The target is a winged helix-turn-helix domain-containing protein from unclassified Spirochaetota.

Target sequence, possibly a single domain of the protein: MSKAAGEDRVVARIAECAETVAGALGEVGEINILRLSEYLGERSALTYQALGWLAHEGRIRYRQSESQVFVSLTEEEKRKHENDKSKRR

Starting nanobody sequence, numbered sequentially: EVQLVESGGGLVQAGGSLRLSCAASGSIAEFGVMGWYRQAPGKQRVVVASIFGDSFKKYSNSVKGRFTISRDNAKNTVYLQMNSLKPEDTAVYYCWLNRNPEDDYWGQGTQVTVSS

A model of the two together, with the target as the first chain:
């Protein structure tokens, strides 16, 4: 039935990592982008691509303070995250 | 000013289990990201497990399925349950807490040695 053979594994891993990043941000609010891959135990390159994925989807926002960049979910995405948590009761 | 004290390390046979505890001198309820790092001899310190908020957990691939992180805010303690231990798990294990980007707190470390 499904023709999953030949699916781009790199793109799939980026998308999976993006959902992990969104989940983490929903729990903690704001994270320094340079520490995110470390906290997740993930490769930096994959993590940055996941951030780009989320940014393209309009799901995150950045805050720059001097030489540091922080990332958080948009308000709309925060509301989605909180709704999902209440459904998992 | 939060101080962290790890306990529960030691010598264990391969296939065995240990539970590490990280007791904090103050409340951990405000800490958003908490976790465990390890440093094997001659290696860099690397993350093993992280917990974001109360329930979002992430593990390194080398320990996934074998290790479980948890937090107990009432006891101000973070735990790492380590099952199916392998010699490759031999390291000094450090707990750490982060309240915001600039407030990292580290314990002194506890040795875990897994014999073959």
């Amino acid at each position: 039935m499904s023709k999953a053979a030949g699916e781009d594994r790199v793109v799939a891993r980026i998308a999976e990592c993006a959902e992990t990043v969104a989940g983490a941000l929903g729990e903690v609010g704001e994270i320094n982008i340079l520490r995110l891959s470390e906290y997740l135990g993930e490769r930096s390159a994959l993590t940055y691509q996941a951030l780009g994925w989320l940014a393209h989807e309009g799901r995150i926002r950045y805050r720059q303070s001097e030489s540091q960049v922080f990332v958080s979910l948009t308000e709309e995405e925060k509301r989605k995250h909180e709704n999902d948590k209440s459904k998992r009761r | 000013e939060v101080q962290l004290v790890e306990s529960g390390g030691g010598l264990v046979q391969a296939g065995g289990s240990l539970r590490l505890s990280c007791a904090a001198s103050g409340s951990i309820a405000e800490f958003g990201v908490m976790g465990w790092y390890r440093q094997a001899p001659g290696k860099q310190r690397v993350v093993v497990a992280s917990i974001f908020g109360d329930s979002f957990k992430k593990y390194s691939n080398s320990v996934k399925g074998r290790f479980t992180i948890s937090r107990d805010n009432a006891k101000n303690t973070v735990y790492l349950q380590m099952n199916s231990l392998k010699p490759e798990d031999t390291a000094v294990y450090y707990c750490w807490l982060n309240r915001n980007p600039e407030d990292d707190y580290w314990g002194q470390g506890t040795q875990v040695t897994v014999s073959s």

All structures and binding effects described here are computational predictions, not experimental measurements.

The first variant carries D104E in the binder's CDR3, and its predicted grip on the target tightens. Both acids form a salt bridge with target R35, and binder V47 gains a contact with target E38. Glutamate's extra methylene may let the charges pair more comfortably. This variant becomes the current lead.

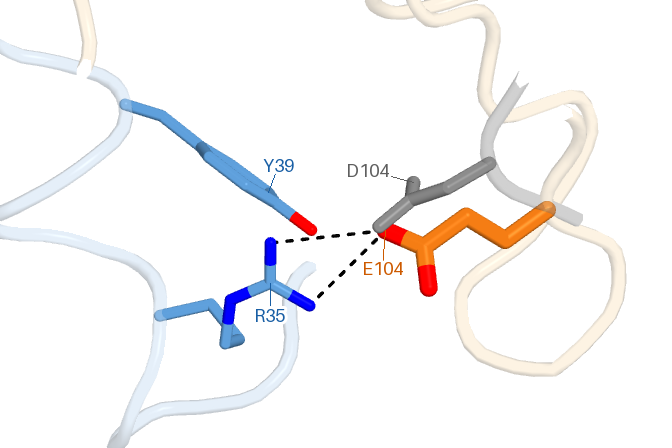
D104E is shown with target R35 and Y39, with the old side chain in gray, the new one in orange and target residues in blue. Throughout, dashed lines are the polar contacts of just the one model drawn; the text follows the consensus of the predictions, so the two can differ.

Together, V33I in CDR1 and K58R in CDR2 seem to enhance predicted affinity. I33 keeps valine's contacts with target V28 and Y39 and also reaches I31. R58 still lies against target T20 and L40 but adds a hydrogen bond to the L40 backbone. Either addition could account for the gain, and both mutations are carried forward.

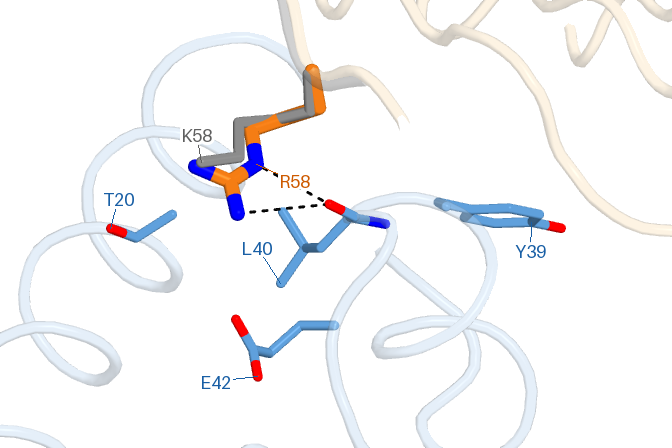
K58R is shown with target T20, Y39, L40 and E42.

The I33Y variant shows greatly reduced binding in the model. Tyrosine touches target V28 and Y39 but loses I31, suggesting that its large ring fits this hydrophobic patch poorly. I33 stays.

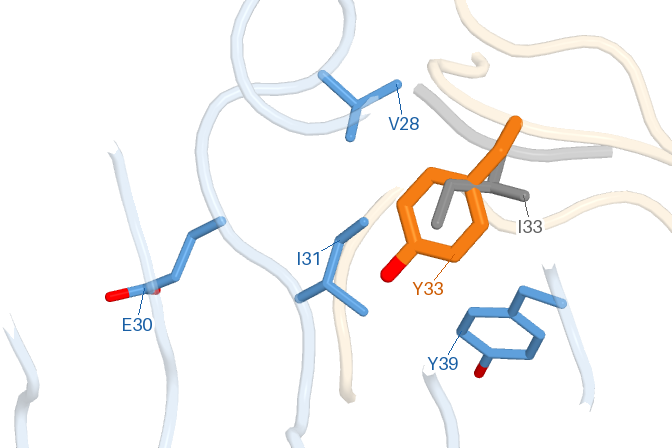
I33Y is shown with target V28, E30, I31 and Y39.

R58H combined with P101Y in CDR3 appears to impair predicted binding severely. Histidine preserves arginine's contacts, whereas Y101 keeps target F70 but gives up E30. Binder I33 also loses target I31, and binder V47 loses target E38. The interface may have shifted, though neither mutation can be singled out, and both are dropped.

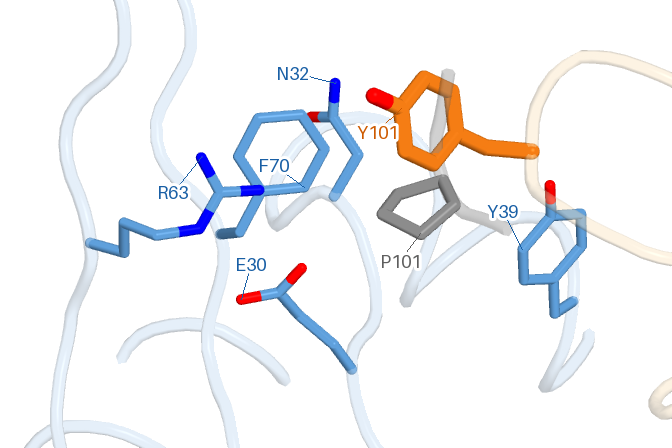
P101Y is shown with target E30, N32, Y39, R63 and F70.

With F52L in CDR2, the binder's hold is expected to loosen sharply. F52 rests on target A24, V28, I31, Y39 and L40, while the leucine variant cannot be placed reliably. This broad nonpolar surface probably suits the flat phenyl ring, which is retained.

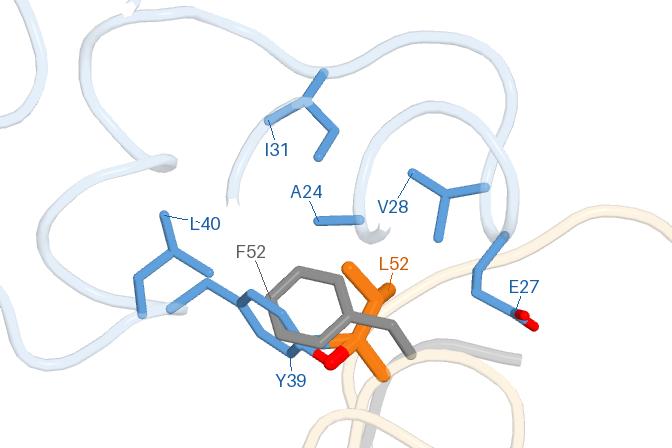
F52L is shown with target A24, E27, V28, I31, Y39 and L40.

Predicted binding by the D54G variant falls far behind that of the current lead. D54, in CDR2, only grazes target E27, yet the variant has no dependable binding pose. The contacts do not explain this, although glycine might make the loop too flexible. D54 is kept.

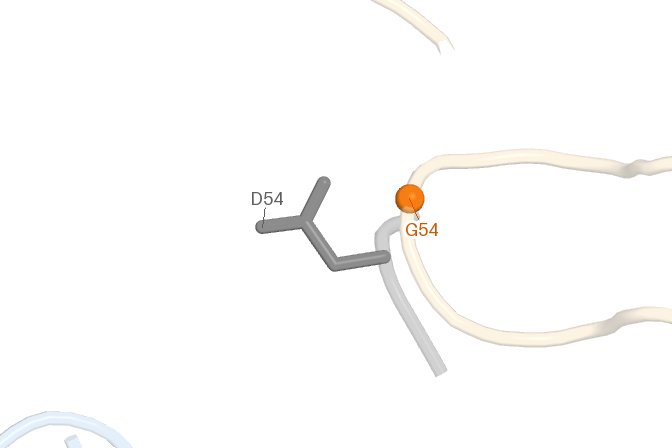
D54G is shown with no target residue near enough to draw.

The modelled grip of the variant pairing R58M with W96L in CDR3 loosens. Methionine keeps target T20 but loses both the packing and the backbone hydrogen bond at L40, a bond its side chain cannot donate. L96 touches target Y39 as tryptophan does, though it has less surface to offer. A new hydrogen bond from binder E104 to target Y39 evidently does not compensate, and the pair is discarded.

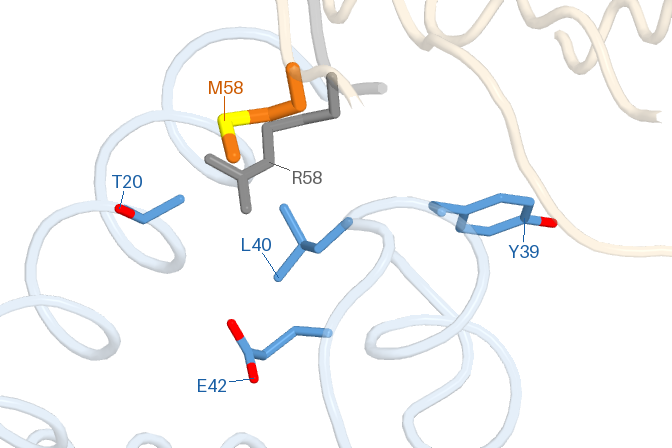
R58M is shown with target T20, Y39, L40 and E42.

N98L and E102T, both in CDR3, seem to raise computed affinity. N98 has no lasting target contact, whereas leucine settles against target Y39. E102 only brushes target Q68 and F70, whereas threonine packs against F70. Added nonpolar contact with these two rings is a plausible cause, although the contributions cannot be separated. Both mutations enter the current lead.

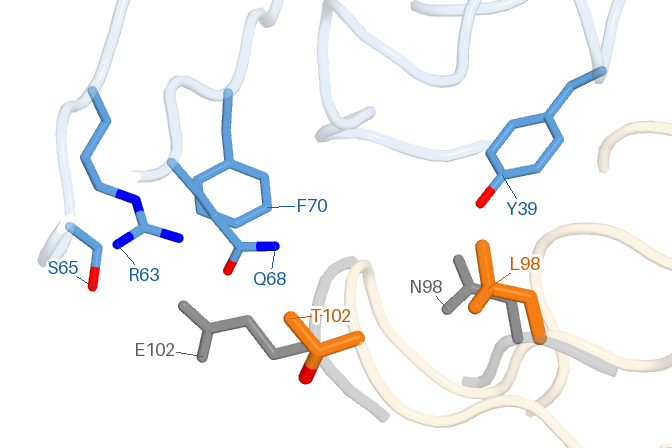
N98L and E102T are shown with target Y39, R63, S65, Q68 and F70.

The I33L variant shows much weaker predicted binding. Leucine holds on to target Y39 but, like tyrosine, misses I31. Because leucine and isoleucine are the same size, shape seems to matter here, perhaps the β-branching that isoleucine shares with the original valine. I33 remains.

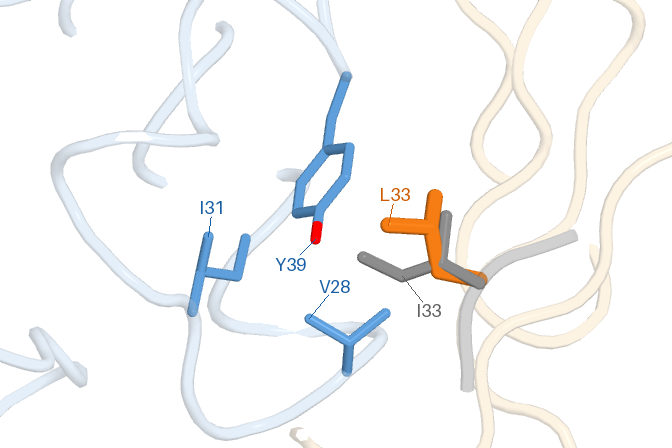
I33L is shown with target V28, I31 and Y39.

F52L together with F56A appears to weaken modelled binding drastically. In the current lead, F56 lies along target helix residues T20, G23, A24 and E27, beside the patch covered by F52. Without the two CDR2 rings, no reliable pose emerges, and the variant is set aside. Since F52L alone has a similar effect, the cost of F56A is unknown.

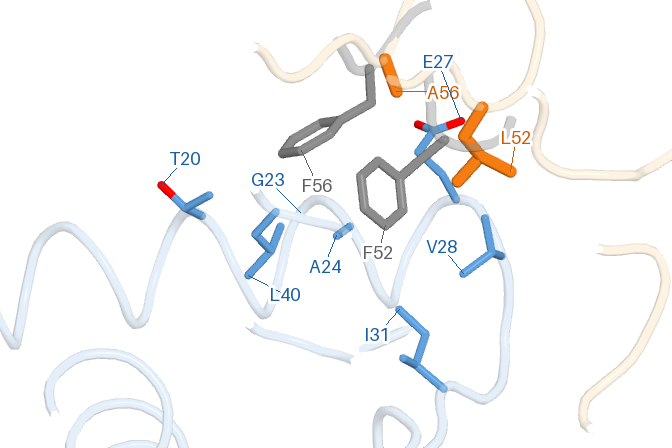
F52L and F56A are overlaid on the earlier design's pose, with target T20, G23, A24, E27, V28, I31 and L40.

Provided M34V is present in CDR1, the binder's hold is predicted to tighten. Neither methionine nor valine makes steady contact with the target, so the contacts offer no explanation. An indirect effect on the loop carrying binder I33 is possible. The mutation is carried forward.

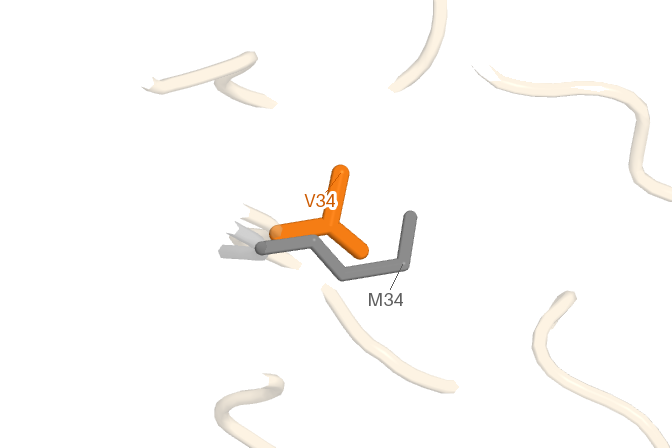
M34V is shown with no target residue near enough to draw.

Computed binding by the variant with F56L and P101A resembles that of the current lead. L56 keeps target G23 and E27 but loses T20 and A24, and A101 keeps target F70 but loses E30. Binder N100 also loses its hydrogen bond to the target E30 backbone, while binder I33 gains target V28. The lost contacts may be minor or offset by that gain. The current lead is unchanged.

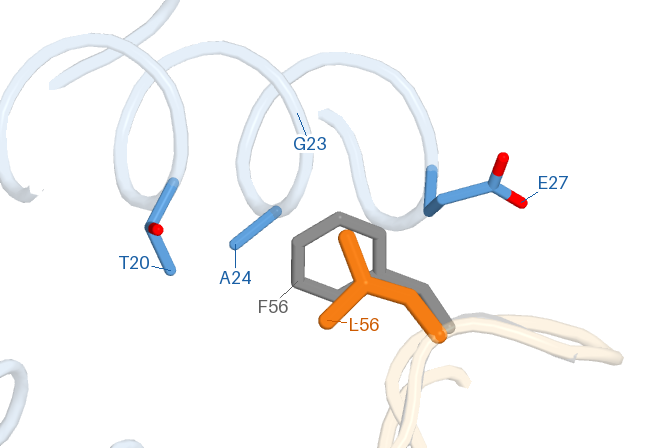
F56L is shown with target T20, G23, A24 and E27.

With P101L and the reversion E104D, the predicted grip loosens. L101 touches target E30 but not F70, and the hydrogen bond from binder N100 disappears. D104 still pairs with target R35. The decline agrees with the earlier preference for glutamate, but losing the ring contact at position 101 may also contribute. Neither mutation is kept.

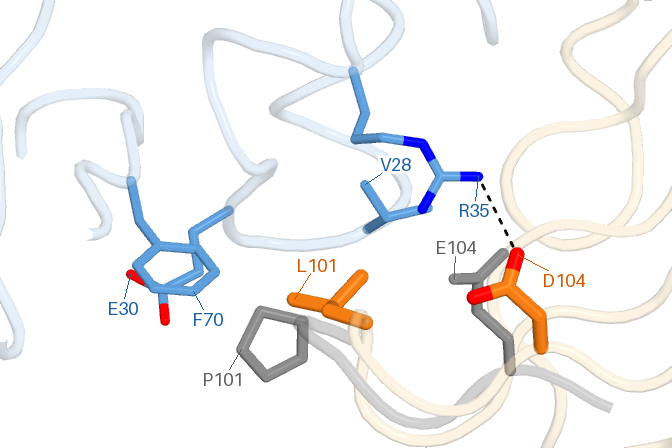
P101L and E104D are shown with target V28, E30, R35 and F70.

F52Y with F56L seems to diminish predicted affinity greatly. The variant cannot be positioned with confidence, so its contacts are unknown. Because F56L is tolerated alongside P101A, F52Y is the likelier cause, perhaps because its hydroxyl is hard to accommodate in a nonpolar patch. Both phenylalanines stay.

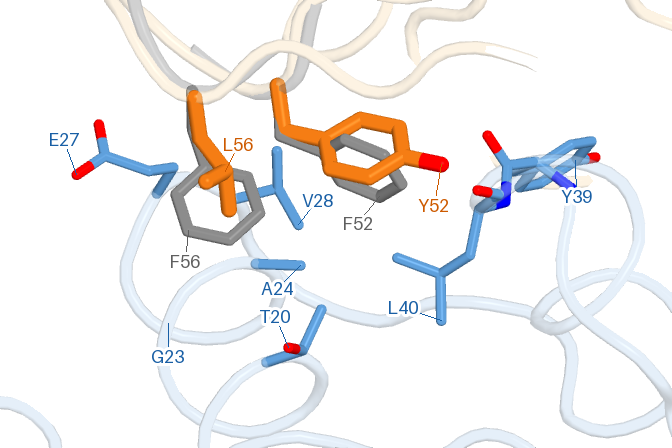
F52Y and F56L are overlaid on the earlier design's pose, with target T20, G23, A24, E27, V28, Y39 and L40.

The variant carrying N100T and D103E in CDR3 shows essentially unchanged binding in the model. Threonine gives up asparagine's hydrogen bond to the target E30 backbone, and neither acid at binder position 103 engages the target consistently. That hydrogen bond therefore seems to contribute little. The pair is not adopted.

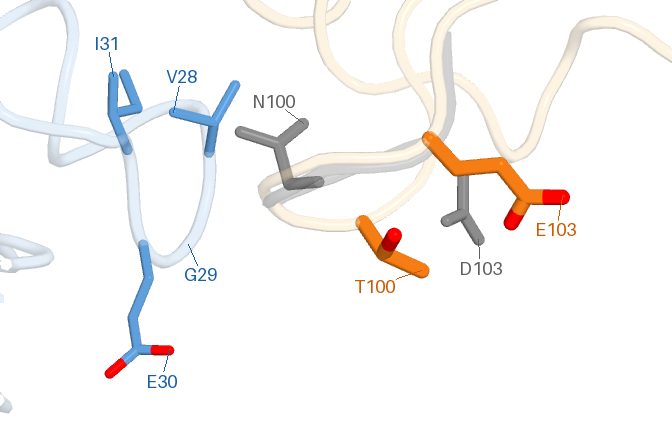
N100T and D103E are shown with target V28, G29, E30 and I31.

R58K with E104R appears to impair computed binding severely. Lysine retains arginine's packing against target T20 and L40 and the salt bridge it now makes with target E42, but not the backbone hydrogen bond. R104 pairs with target E38 yet brings a positive charge close to target R35. Binder N100 and P101 lose target E30 and binder T102 loses target F70, while binder V47 gains target E38 and G41. Repulsion may displace CDR3, although R58K could share the blame. Both mutations are dropped.

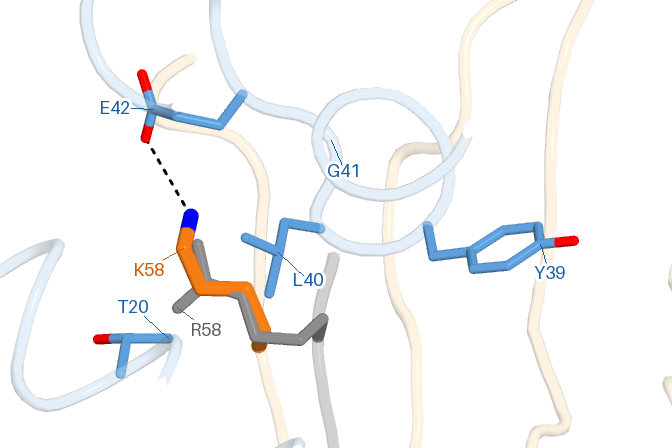
R58K is shown with target T20, Y39, L40, G41 and E42.

With R58Y alone, the binder's hold is expected to loosen greatly. Tyrosine keeps the packing and backbone hydrogen bond at target L40 and adds G41, but loses T20 and the E42 salt bridge. Elsewhere, binder I33 gains target V28 and binder N100 loses its hydrogen bond. Arginine's advantage thus seems to involve reach and charge as well as hydrogen bonding, and R58 stays.

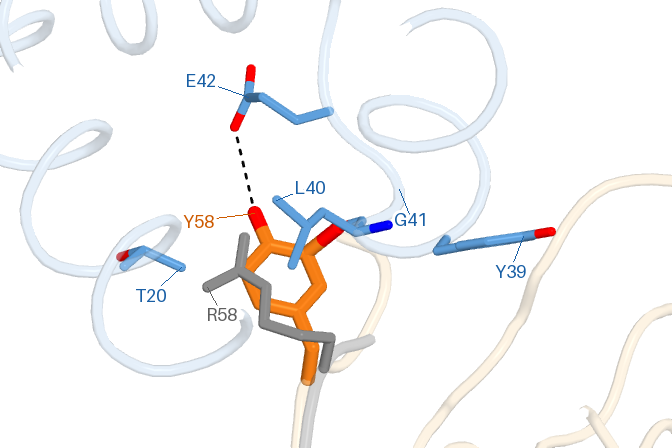
R58Y is shown with target T20, Y39, L40, G41 and E42.

Predicted binding by the variant with F52P and Y59A, both in CDR2, trails far behind that of the current lead. No trustworthy pose is found. Binder Y59 only skims target G41, whereas proline removes the central F52 ring and constrains the backbone, making F52P the more probable cause. Neither mutation is retained.

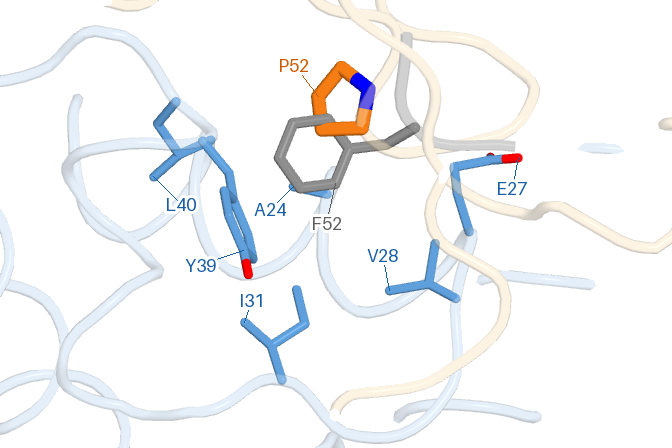
F52P is overlaid on the earlier design's pose, with target A24, E27, V28, I31, Y39 and L40.

The best design overall carries V33I, M34V, K58R, N98L, E102T and D104E. It is predicted to bind far better than the starting nanobody, and its interface is modelled with confidence.

Final sequence: EVQLVESGGGLVQAGGSLRLSCAASGSIAEFGIVGWYRQAPGKQRVVVASIFGDSFKRYSNSVKGRFTISRDNAKNTVYLQMNSLKPEDTAVYYCWLLRNPTDEYWGQGTQVTVSS

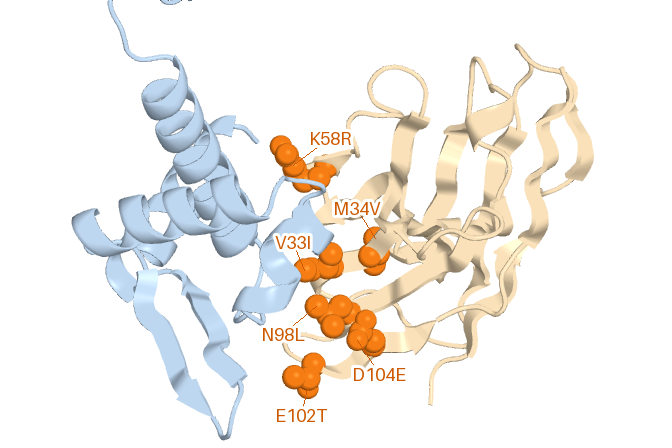
The final complex is shown with the target in pale blue, the binder in pale orange and side chains that differ from the start as orange spheres.

The predictions favor a binder that closely covers the target's hydrophobic surface at A24, V28, I31, Y39 and L40. Phenylalanine at binder position 52 is central, with β-branched isoleucine at 33 reaching target I31, and binder W96 and L98 resting on target Y39. Binder F56 follows the adjacent target helix, and the compact P101 and T102 meet target F70.

Around this core, the preferred polar residues are arginine at 58, for the target's L40 backbone and E42, and glutamate at 104, for target R35. Binder Y37 and S50 hydrogen-bond to target E38 and the Y39 backbone, respectively, though neither is varied. Binder V34 and D54 are favored for reasons their contacts do not reveal, while positions 56, 100, 101 and 103 tolerate modest changes in the pairs tested. The predictions argue against replacing F52 or R58, and against leucine or tyrosine at 33, glycine at 54 and, probably, a positive charge facing target R35.